# Design review: an antibody Fv against archaeal uS8

The target is the archaeal small ribosomal subunit protein uS8.

Target sequence: MRHDLLNDALVTLRHADQHGQGEVALAPASHLIGEVLRILREHHYVEEFTFVPTGRGGKYDVKLSRRINSCGVIKPRIAVPHRELERYESRFLPAQDFGLLVLSTNRGVITHQQARELKLGGRLIAYVY

Starting Fv, with the heavy chain (HC) and light chain (LC) each numbered sequentially: VH: QVQLVQSGAEVKKPGASVKVSCKASGYIFTKYIMHWVRQAPGQGLEWMGRILTNIGLTKYAPRLQDRVTMTRDTSTSTVYMELSSLRSEDTAVYYCARNLTTASNYWGQGTTVTVSS VL: DVVMTQSPLSLPVTLGQPASISCKSSQSLLESIGLNLVNWFQQRPGQSPRRLIYWASKRASGVPDRFSGSGSGTDFTLKISRVEAEDVGVYYCMQDAQFPLTFGQGTRLEIK

A model of the two together, with the target as the first chain:
Amino acid sequence: MRHDLLNDALVTLRHADQHGQGEVALAPASHLIGEVLRILREHHYVEEFTFVPTGRGGKYDVKLSRRINSCGVIKPRIAVPHRELERYESRFLPAQDFGLLVLSTNRGVITHQQARELKLGGRLIAYVY
Amino acid sequence: QVQLVQSGAEVKKPGASVKVSCKASGYIFTKYIMHWVRQAPGQGLEWMGRILTNIGLTKYAPRLQDRVTMTRDTSTSTVYMELSSLRSEDTAVYYCARNLTTASNYWGQGTTVTVSS
Amino acid sequence: DVVMTQSPLSLPVTLGQPASISCKSSQSLLESIGLNLVNWFQQRPGQSPRRLIYWASKRASGVPDRFSGSGSGTDFTLKISRVEAEDVGVYYCMQDAQFPLTFGQGTRLEIK
Repeated sequence: MRHDLLNDALVTLRHADQHGQGEVALAPASHLIGEVLRILREHHYVEEFTFVPTGRGGKYDVKLSRRINSCGVIKPRIAVPHRELERYESRFLPAQDFGLLVLSTNRGVITHQQARELKLGGRLIAYVY
Repeated sequence: QVQLVQSGAEVKKPGASVKVSCKASGYIFTKYIMHWVRQAPGQGLEWMGRILTNIGLTKYAPRLQDRVTMTRDTSTSTVYMELSSLRSEDTAVYYCARNLTTASNYWGQGTTVTVSS
Repeated sequence: DVVMTQSPLSLPVTLGQPASISCKSSQSLLESIGLNLVNWFQQRPGQSPRRLIYWASKRASGVPDRFSGSGSGTDFTLKISRVEAEDVGVYYCMQDAQFPLTFGQGTRLEIK
């Protein structure tokens, strides 16, 4: 049994998109999965997602358009000051200004570009490109 | 069942400020960006800015940046747009809009702001 | 700022006939992931706008299939295959590739 719901969700999402599936269900839902999905939608990696109550924590129904080259969790969740974000961009992303890192901060779950703008450090939790 | 309900019409004098509210329901408020768009009488649409509802981070149109402030209250699922130093050219209908840039887009009913001397 | 230029600005059309609206951007709107970040909105008289098309060619939920979008790079088109009376209104293109978001001037569609 896996203990990392975000990892399970991102593996499922990546596989569905890469196999040309137009939709995928991610269950169980969690706040963290929902925050990552929001970022993916805002940056056009997924088309849309909808929370569906199921009585057992709910699920997300996600619409896909084959826009994910890769995504995954970052383990361990590395604590990064905002001034060092560029180092981790080059480590996890294939090119400058291509893809994004997702951070968990004391102000919420945000992208590395938003973290730089707000001058916030946080923990790296996921990547997508 | 997504609804965006805006505050009522306002009449203001030049130099005053106006604060328009937009209350969201029927979805998870913090999962969607809120935009503000205005439309002067007989004119087209003008993007004013947007707010990330989860963290309150804003971006404003450069023409308005020195006069506009957007805020949100996650406990009431409400966004606010305040425009200061009003001029007659600010007479318009002001709309809140969810997700101008992604699949699920919804608009408020509009709030008429009239600036007259 | 990216300038979005619509033509025509006024479009009288006979019921049942096709209509076509052009939108040209001052810069390419093609993103690195292969999307053209162009949206089309319809505003019926006295109503709030509604989105018809996103990503240049994807119809929003609930939009009739007589509406279609196409184009790439700098040139985009909204087509209505058979104009109906309910299609009267103003149509706007909008780009979301660059800050600030910018709209075209609008095209007023009227029935002859």

Binding has not been measured, and every structure and effect described here is a computed prediction.

## 1. HC A103K

HC Ala103, in CDR-H3, only grazes target Glu47. The A103K substitution is predicted to reduce affinity for the target, so the starting Fv remains the parent sequence. The mutant cannot be placed reliably on uS8, which leaves no contacts to explain the loss. A nearby glutamate is evidently not enough to make lysine useful.

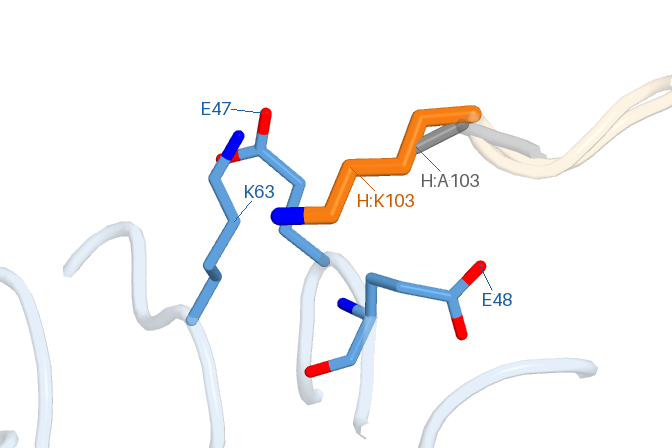
HC A103K overlaid on the parent pose near target Glu47, Glu48 and Lys63, with the old side chain gray, the new one orange and target residues blue. Throughout, dashed lines are the polar contacts of just the one model drawn; only those that persist from model to model count as bonds in the text.

## 2. HC Y32V

HC Tyr32, in CDR-H1, lies against target Arg41 and hydrogen-bonds to it. When Y32V is introduced into the parent sequence, predicted binding is weakened, and tyrosine stays. The modelled complex is uncertain, but valine has neither a ring to lay against arginine nor a hydroxyl, which may account for the result.

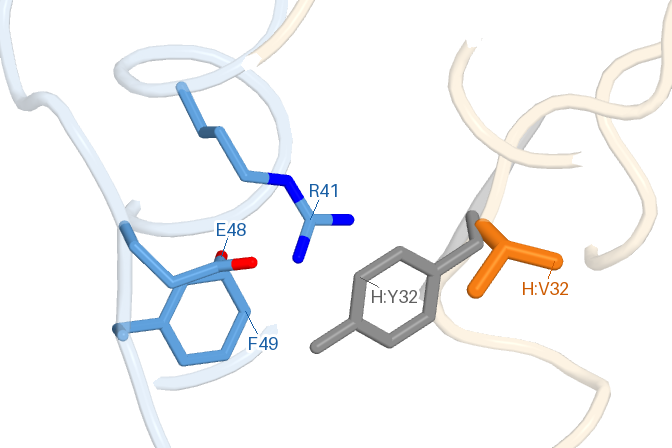
HC Y32V with target Arg41, Glu48 and Phe49.

## 3. LC D96G

LC Asp96, in CDR-L3, makes only marginal contact with target His44. D96G appears to impair binding in the prediction and is discarded. No dependable binding mode emerges. Glycine may loosen the loop, though there are no contacts to confirm this.

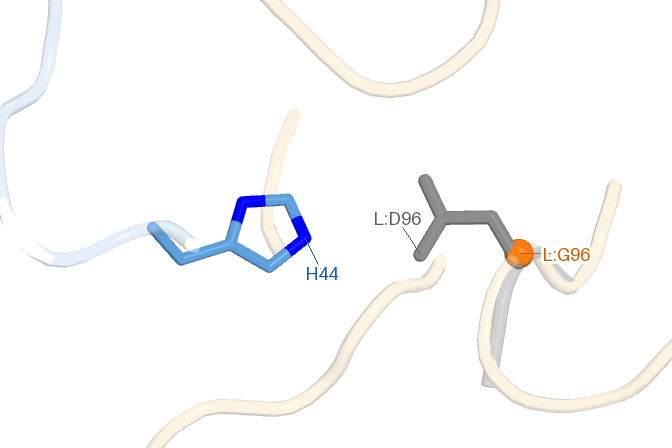
LC D96G overlaid on the parent pose beside target His44.

## 4. HC A103H

This change puts histidine in place of HC Ala103, at the fringe of target Glu47. The A103H variant is one to drop, as it is expected to bind worse. Its placement on the target is again uncertain. Since both lysine and histidine fare worse than alanine, the position may have little room for a larger side chain.

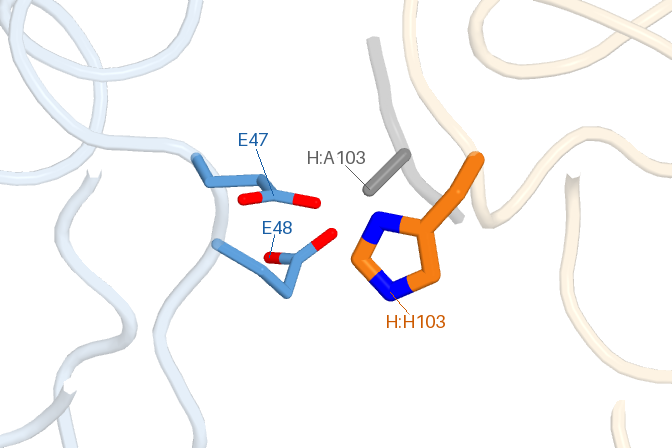
HC A103H with target Glu47 and Glu48.

## 5. HC I33Y

HC Ile33, in CDR-H1, rests against Glu42 on a target helix. The model says I33Y greatly strengthens the interface, and this mutant becomes the parent sequence.

HC Tyr33 keeps the Glu42 contact and hydrogen-bonds to target Gln114. Around it, HC Leu52 meets target Arg38, while HC Asn54 and HC Asn99 hydrogen-bond to target Glu35 and Glu42, respectively. HC Ile55 loses its packing with target Ile110, as does LC Trp55 with target His44. The longer, polar-tipped side chain probably suits this polar surface better and helps the neighboring loops settle against the helix.

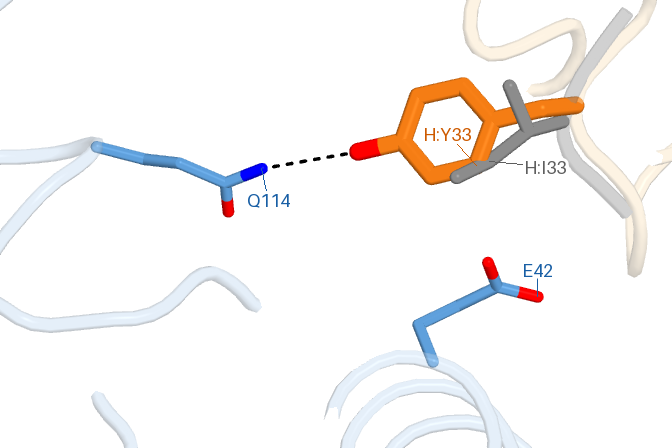
HC I33Y with target Glu42 and Gln114.

## 6. HC Y33P

Proline replaces HC Tyr33, which spans target Glu42 and Gln114. The Y33P substitution reduces predicted affinity, and tyrosine is retained. HC Pro33 hardly reaches Glu42, and the Gln114 bond is gone. Also lost are the contacts of HC Lys31, Leu52 and Asn99 with target Gly34, Arg38 and Glu42, respectively. This fits the idea that tyrosine supports the surrounding interface.

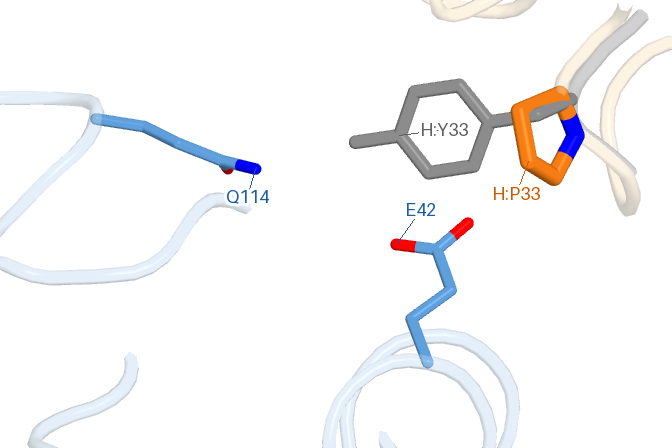
HC Y33P with target Glu42 and Gln114.

## 7. HC T53P

HC Thr53, in CDR-H2, has no consistent contact with the target. With T53P in the parent sequence, computed binding is left essentially unchanged, and the change is not carried forward. Proline does not engage the target either, although HC Ile55 picks up a contact with target Arg107. The position is probably tolerant because it lies outside the contact surface.

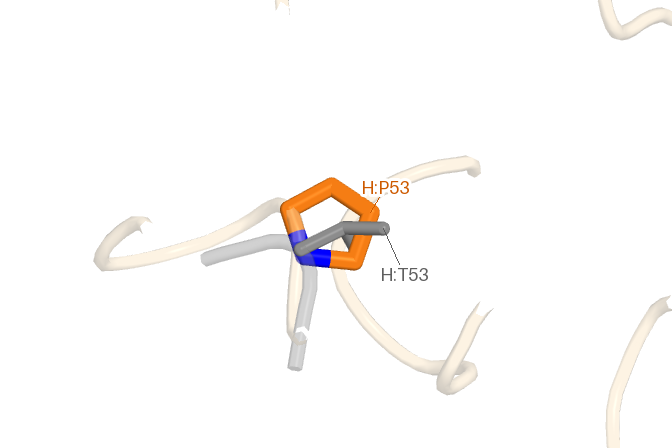
HC T53P, with no target residue close enough to draw.

## 8. LC I33K

LC Ile33, in CDR-L1, sits against target loop residues His44 and Tyr45, and its backbone hydrogen-bonds to target Arg67. I33K appears to improve binding in the model and joins the parent sequence.

LC Lys33 preserves those contacts, lies along Arg67 and hydrogen-bonds to the backbone of target His43. LC Trp55 regains its packing with His44, while HC Ile55 loses a backbone hydrogen bond to target Arg107. Lysine likely fits because its hydrocarbon stem stands in for isoleucine while its amine reaches a backbone acceptor.

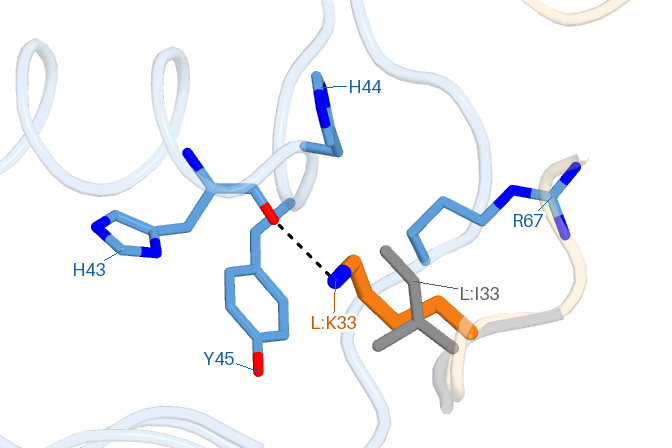
LC I33K with target His43, His44, Tyr45 and Arg67.

## 9. HC T101R

HC Thr101, in CDR-H3, brushes target Glu42 and His44. The T101R variant shows no real gain or loss in predicted binding, so threonine stays. HC Arg101 leans against Glu42 and forms a salt bridge with it, and HC Arg50 pairs with the same glutamate. However, HC Thr102, HC Ala103 and LC Trp55 lose their packing with target Glu42, Glu47 and His44, respectively. The new charge pairs and the lost packing plausibly cancel.

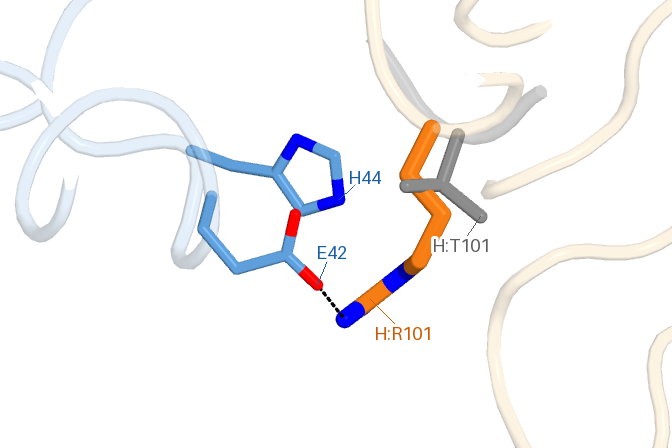
HC T101R with target Glu42 and His44.

## 10. LC L37Y

LC Leu37, in CDR-L1, nestles against target His44. The model says L37Y severely weakens the interface, and the change is rejected. LC Tyr37 still touches His44, so the contacts do not explain so large a loss. One possibility is that the bulkier ring fits poorly in a space that suits leucine.

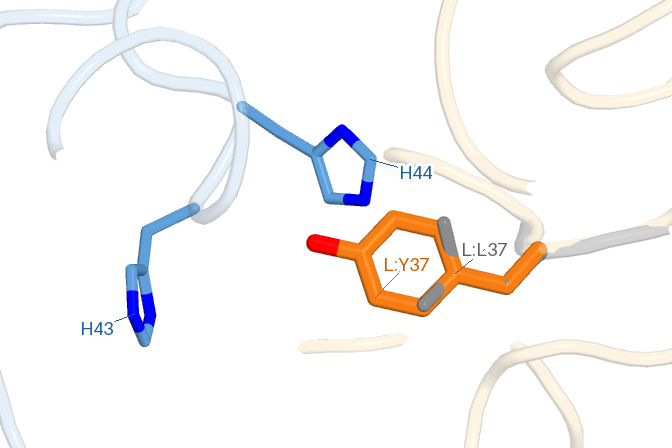
LC L37Y with target His43 and His44.

## 11. LC K33F

LC Lys33 contacts target His44, Tyr45 and Arg67 and bonds to the His43 backbone. The K33F substitution is predicted to reduce affinity sharply, and lysine stays. LC Phe33 keeps only the Tyr45 contact, losing even the backbone hydrogen bond to Arg67. A rigid ring with no hydrogen-bond donor probably cannot follow this target loop as lysine does, and it may displace the binder's backbone.

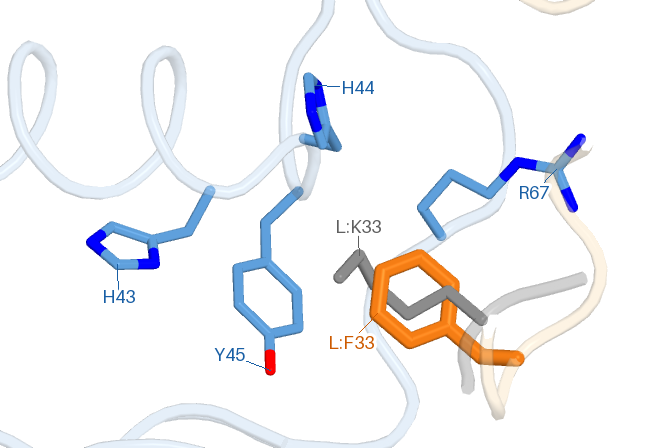
LC K33F with target His43, His44, Tyr45 and Arg67.

## 12. HC I55E

HC Ile55, in CDR-H2, now rests against target Arg107. When I55E is introduced into the parent sequence, modelled binding is greatly weakened, so isoleucine is kept. The mutant has no trustworthy pose, and the cause remains open. Despite the nearby arginine, the site may call for nonpolar contact, making it costly to strip water from a carboxylate.

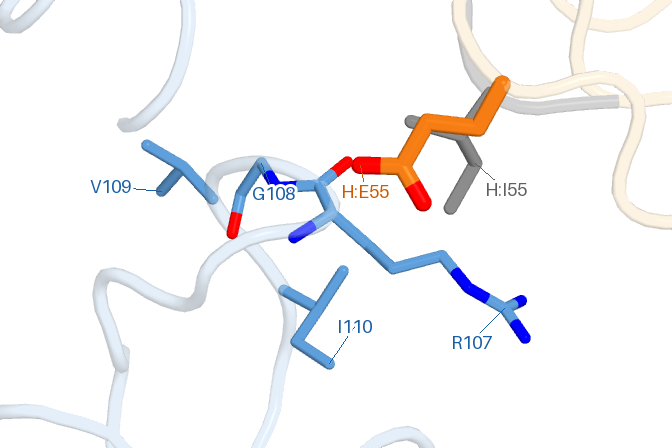
HC I55E overlaid on the parent pose near target Arg107, Gly108, Val109 and Ile110.

## 13. HC K31Y

HC Lys31, in CDR-H1, touches target Gly34 and Phe49, forms a salt bridge with target Glu35 and bonds through its backbone to target Arg41. K31Y appears to improve computed binding and is taken into the parent sequence.

HC Tyr31 gives up the salt bridge, keeps the other contacts, and adds both packing and a hydrogen bond with target Tyr60. HC Tyr32 gains a hydrogen bond to the Phe49 backbone. Elsewhere, the salt bridge from HC Lys59 to target Glu117 disappears, as do the contacts of HC Ala103 with target Glu47 and LC Ser32 with target Phe98. A ring that fills the space beside a glycine and meets aromatic neighbors seems to outweigh these losses.

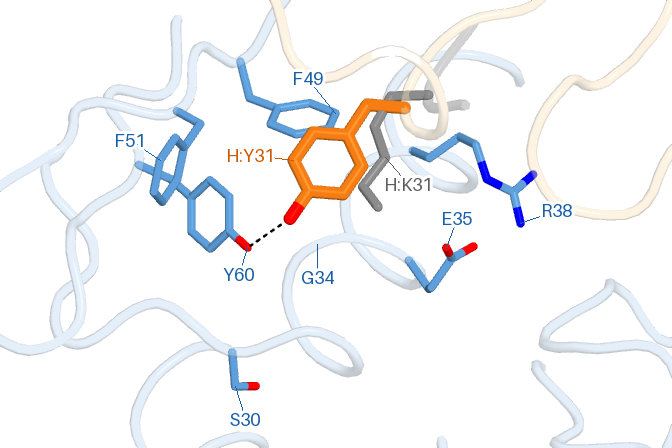
HC K31Y with target residues including Gly34, Glu35, Phe49 and Tyr60.

## 14. HC L52Y

HC Leu52, in CDR-H2, lies against target Arg38. The L52Y variant is dropped, with worse predicted binding. HC Tyr52 keeps the packing and hydrogen-bonds to target Glu35 and Arg38, while HC Ser104 gains a bond to target Glu48. These gains do not explain the result. Crowding, or the cost of burying polar groups, may exceed what the new bonds return.

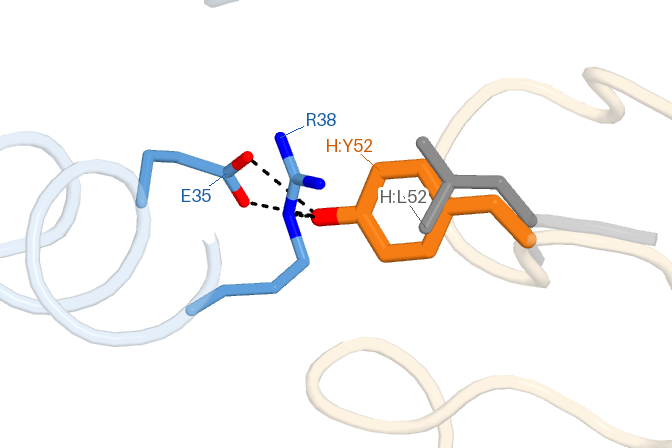
HC L52Y with target Glu35 and Arg38.

## 15. LC K33V

Valine replaces LC Lys33, which engages target His43, His44, Tyr45 and Arg67. The model says K33V weakens the interface, and the parent sequence stands. LC Val33 retains the Tyr45 contact and its backbone bond to Arg67, but loses the His43 bond and the packing with His44 and Arg67. A new bond from HC Ser104 to target Glu48 does not make up the difference. Valine probably lacks the reach and polar tip that serve lysine here.

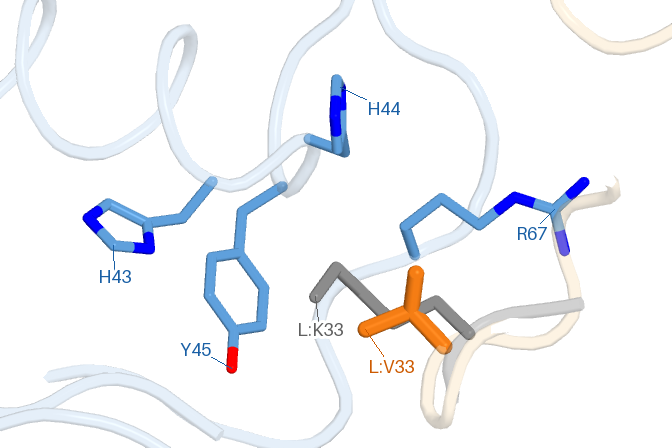
LC K33V with target His43, His44, Tyr45 and Arg67.

## 16. HC Y31P

HC Tyr31 sits among target Gly34, Phe49 and Tyr60, with hydrogen bonds to target Tyr60 and Arg41. The Y31P substitution reduces predicted affinity and is not kept.

HC Pro31 trades all of these for contact with target Glu35. HC Ile28 parts from target Phe51, and HC Tyr32 loses its Arg41 packing and its bond to the Phe49 backbone. New contacts from HC Tyr33 to target Glu42, and from HC Ala103 and Ser104 to target Glu48, do not compensate. Besides removing the aromatic ring, proline probably reshapes CDR-H1.

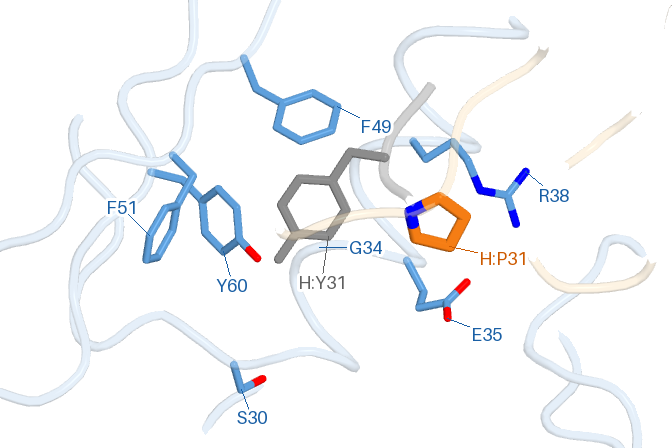
HC Y31P with target residues including Gly34, Glu35, Phe49, Phe51 and Tyr60.

## The resulting design

The best design is mutant 13, which carries HC I33Y, LC I33K and HC K31Y. It is predicted to bind far better than the starting Fv, and its interface is modelled with confidence.

Final sequence: VH: QVQLVQSGAEVKKPGASVKVSCKASGYIFTYYYMHWVRQAPGQGLEWMGRILTNIGLTKYAPRLQDRVTMTRDTSTSTVYMELSSLRSEDTAVYYCARNLTTASNYWGQGTTVTVSS VL: DVVMTQSPLSLPVTLGQPASISCKSSQSLLESKGLNLVNWFQQRPGQSPRRLIYWASKRASGVPDRFSGSGSGTDFTLKISRVEAEDVGVYYCMQDAQFPLTFGQGTRLEIK

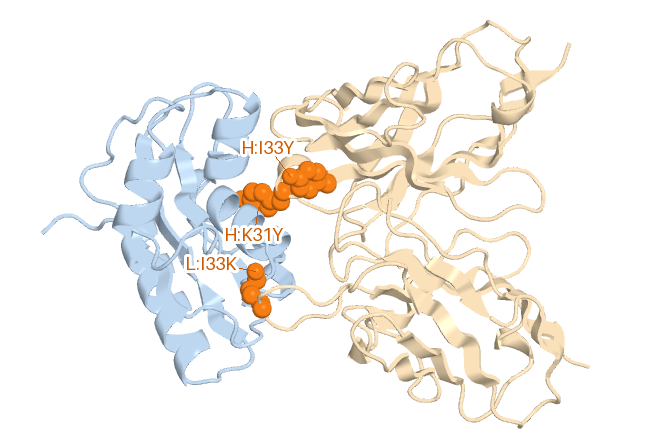
The whole final complex, with the target pale blue, the binder pale orange and the side chains that differ from the start as orange spheres.

## What uS8 wants from a binder

The predictions favor a run of tyrosines in CDR-H1: HC Tyr31 beside target Gly34, Phe49 and Tyr60, HC Tyr32 on target Arg41, and HC Tyr33 on target Glu42. The bond from HC Tyr33 to target Gln114 is absent from the final model, so it may not be essential.

Around target His44, they favor a long, flexible hydrogen-bond donor, LC Lys33, supported by LC Leu35 and Leu37. LC Tyr54, Trp55 and Lys58 surround target Glu47 with aromatic contact and a salt bridge, although they, like LC Leu35, remain untested. In CDR-H2, aliphatic HC Leu52 and Ile55 suit target Arg38 and Arg107.

The predictions argue against larger residues at HC 103, tyrosine at HC 52 or LC 37, and phenylalanine or valine at LC 33. They also disfavor proline at HC 31 or 33, valine at HC 32, glutamate at HC 55 and glycine at LC 96. Placing an opposite charge beside a charged target residue brings no predicted gain in these mutants. The favored changes preserve a residue's existing packing and extend it to a new hydrogen-bond partner, where there seems to be room to do so.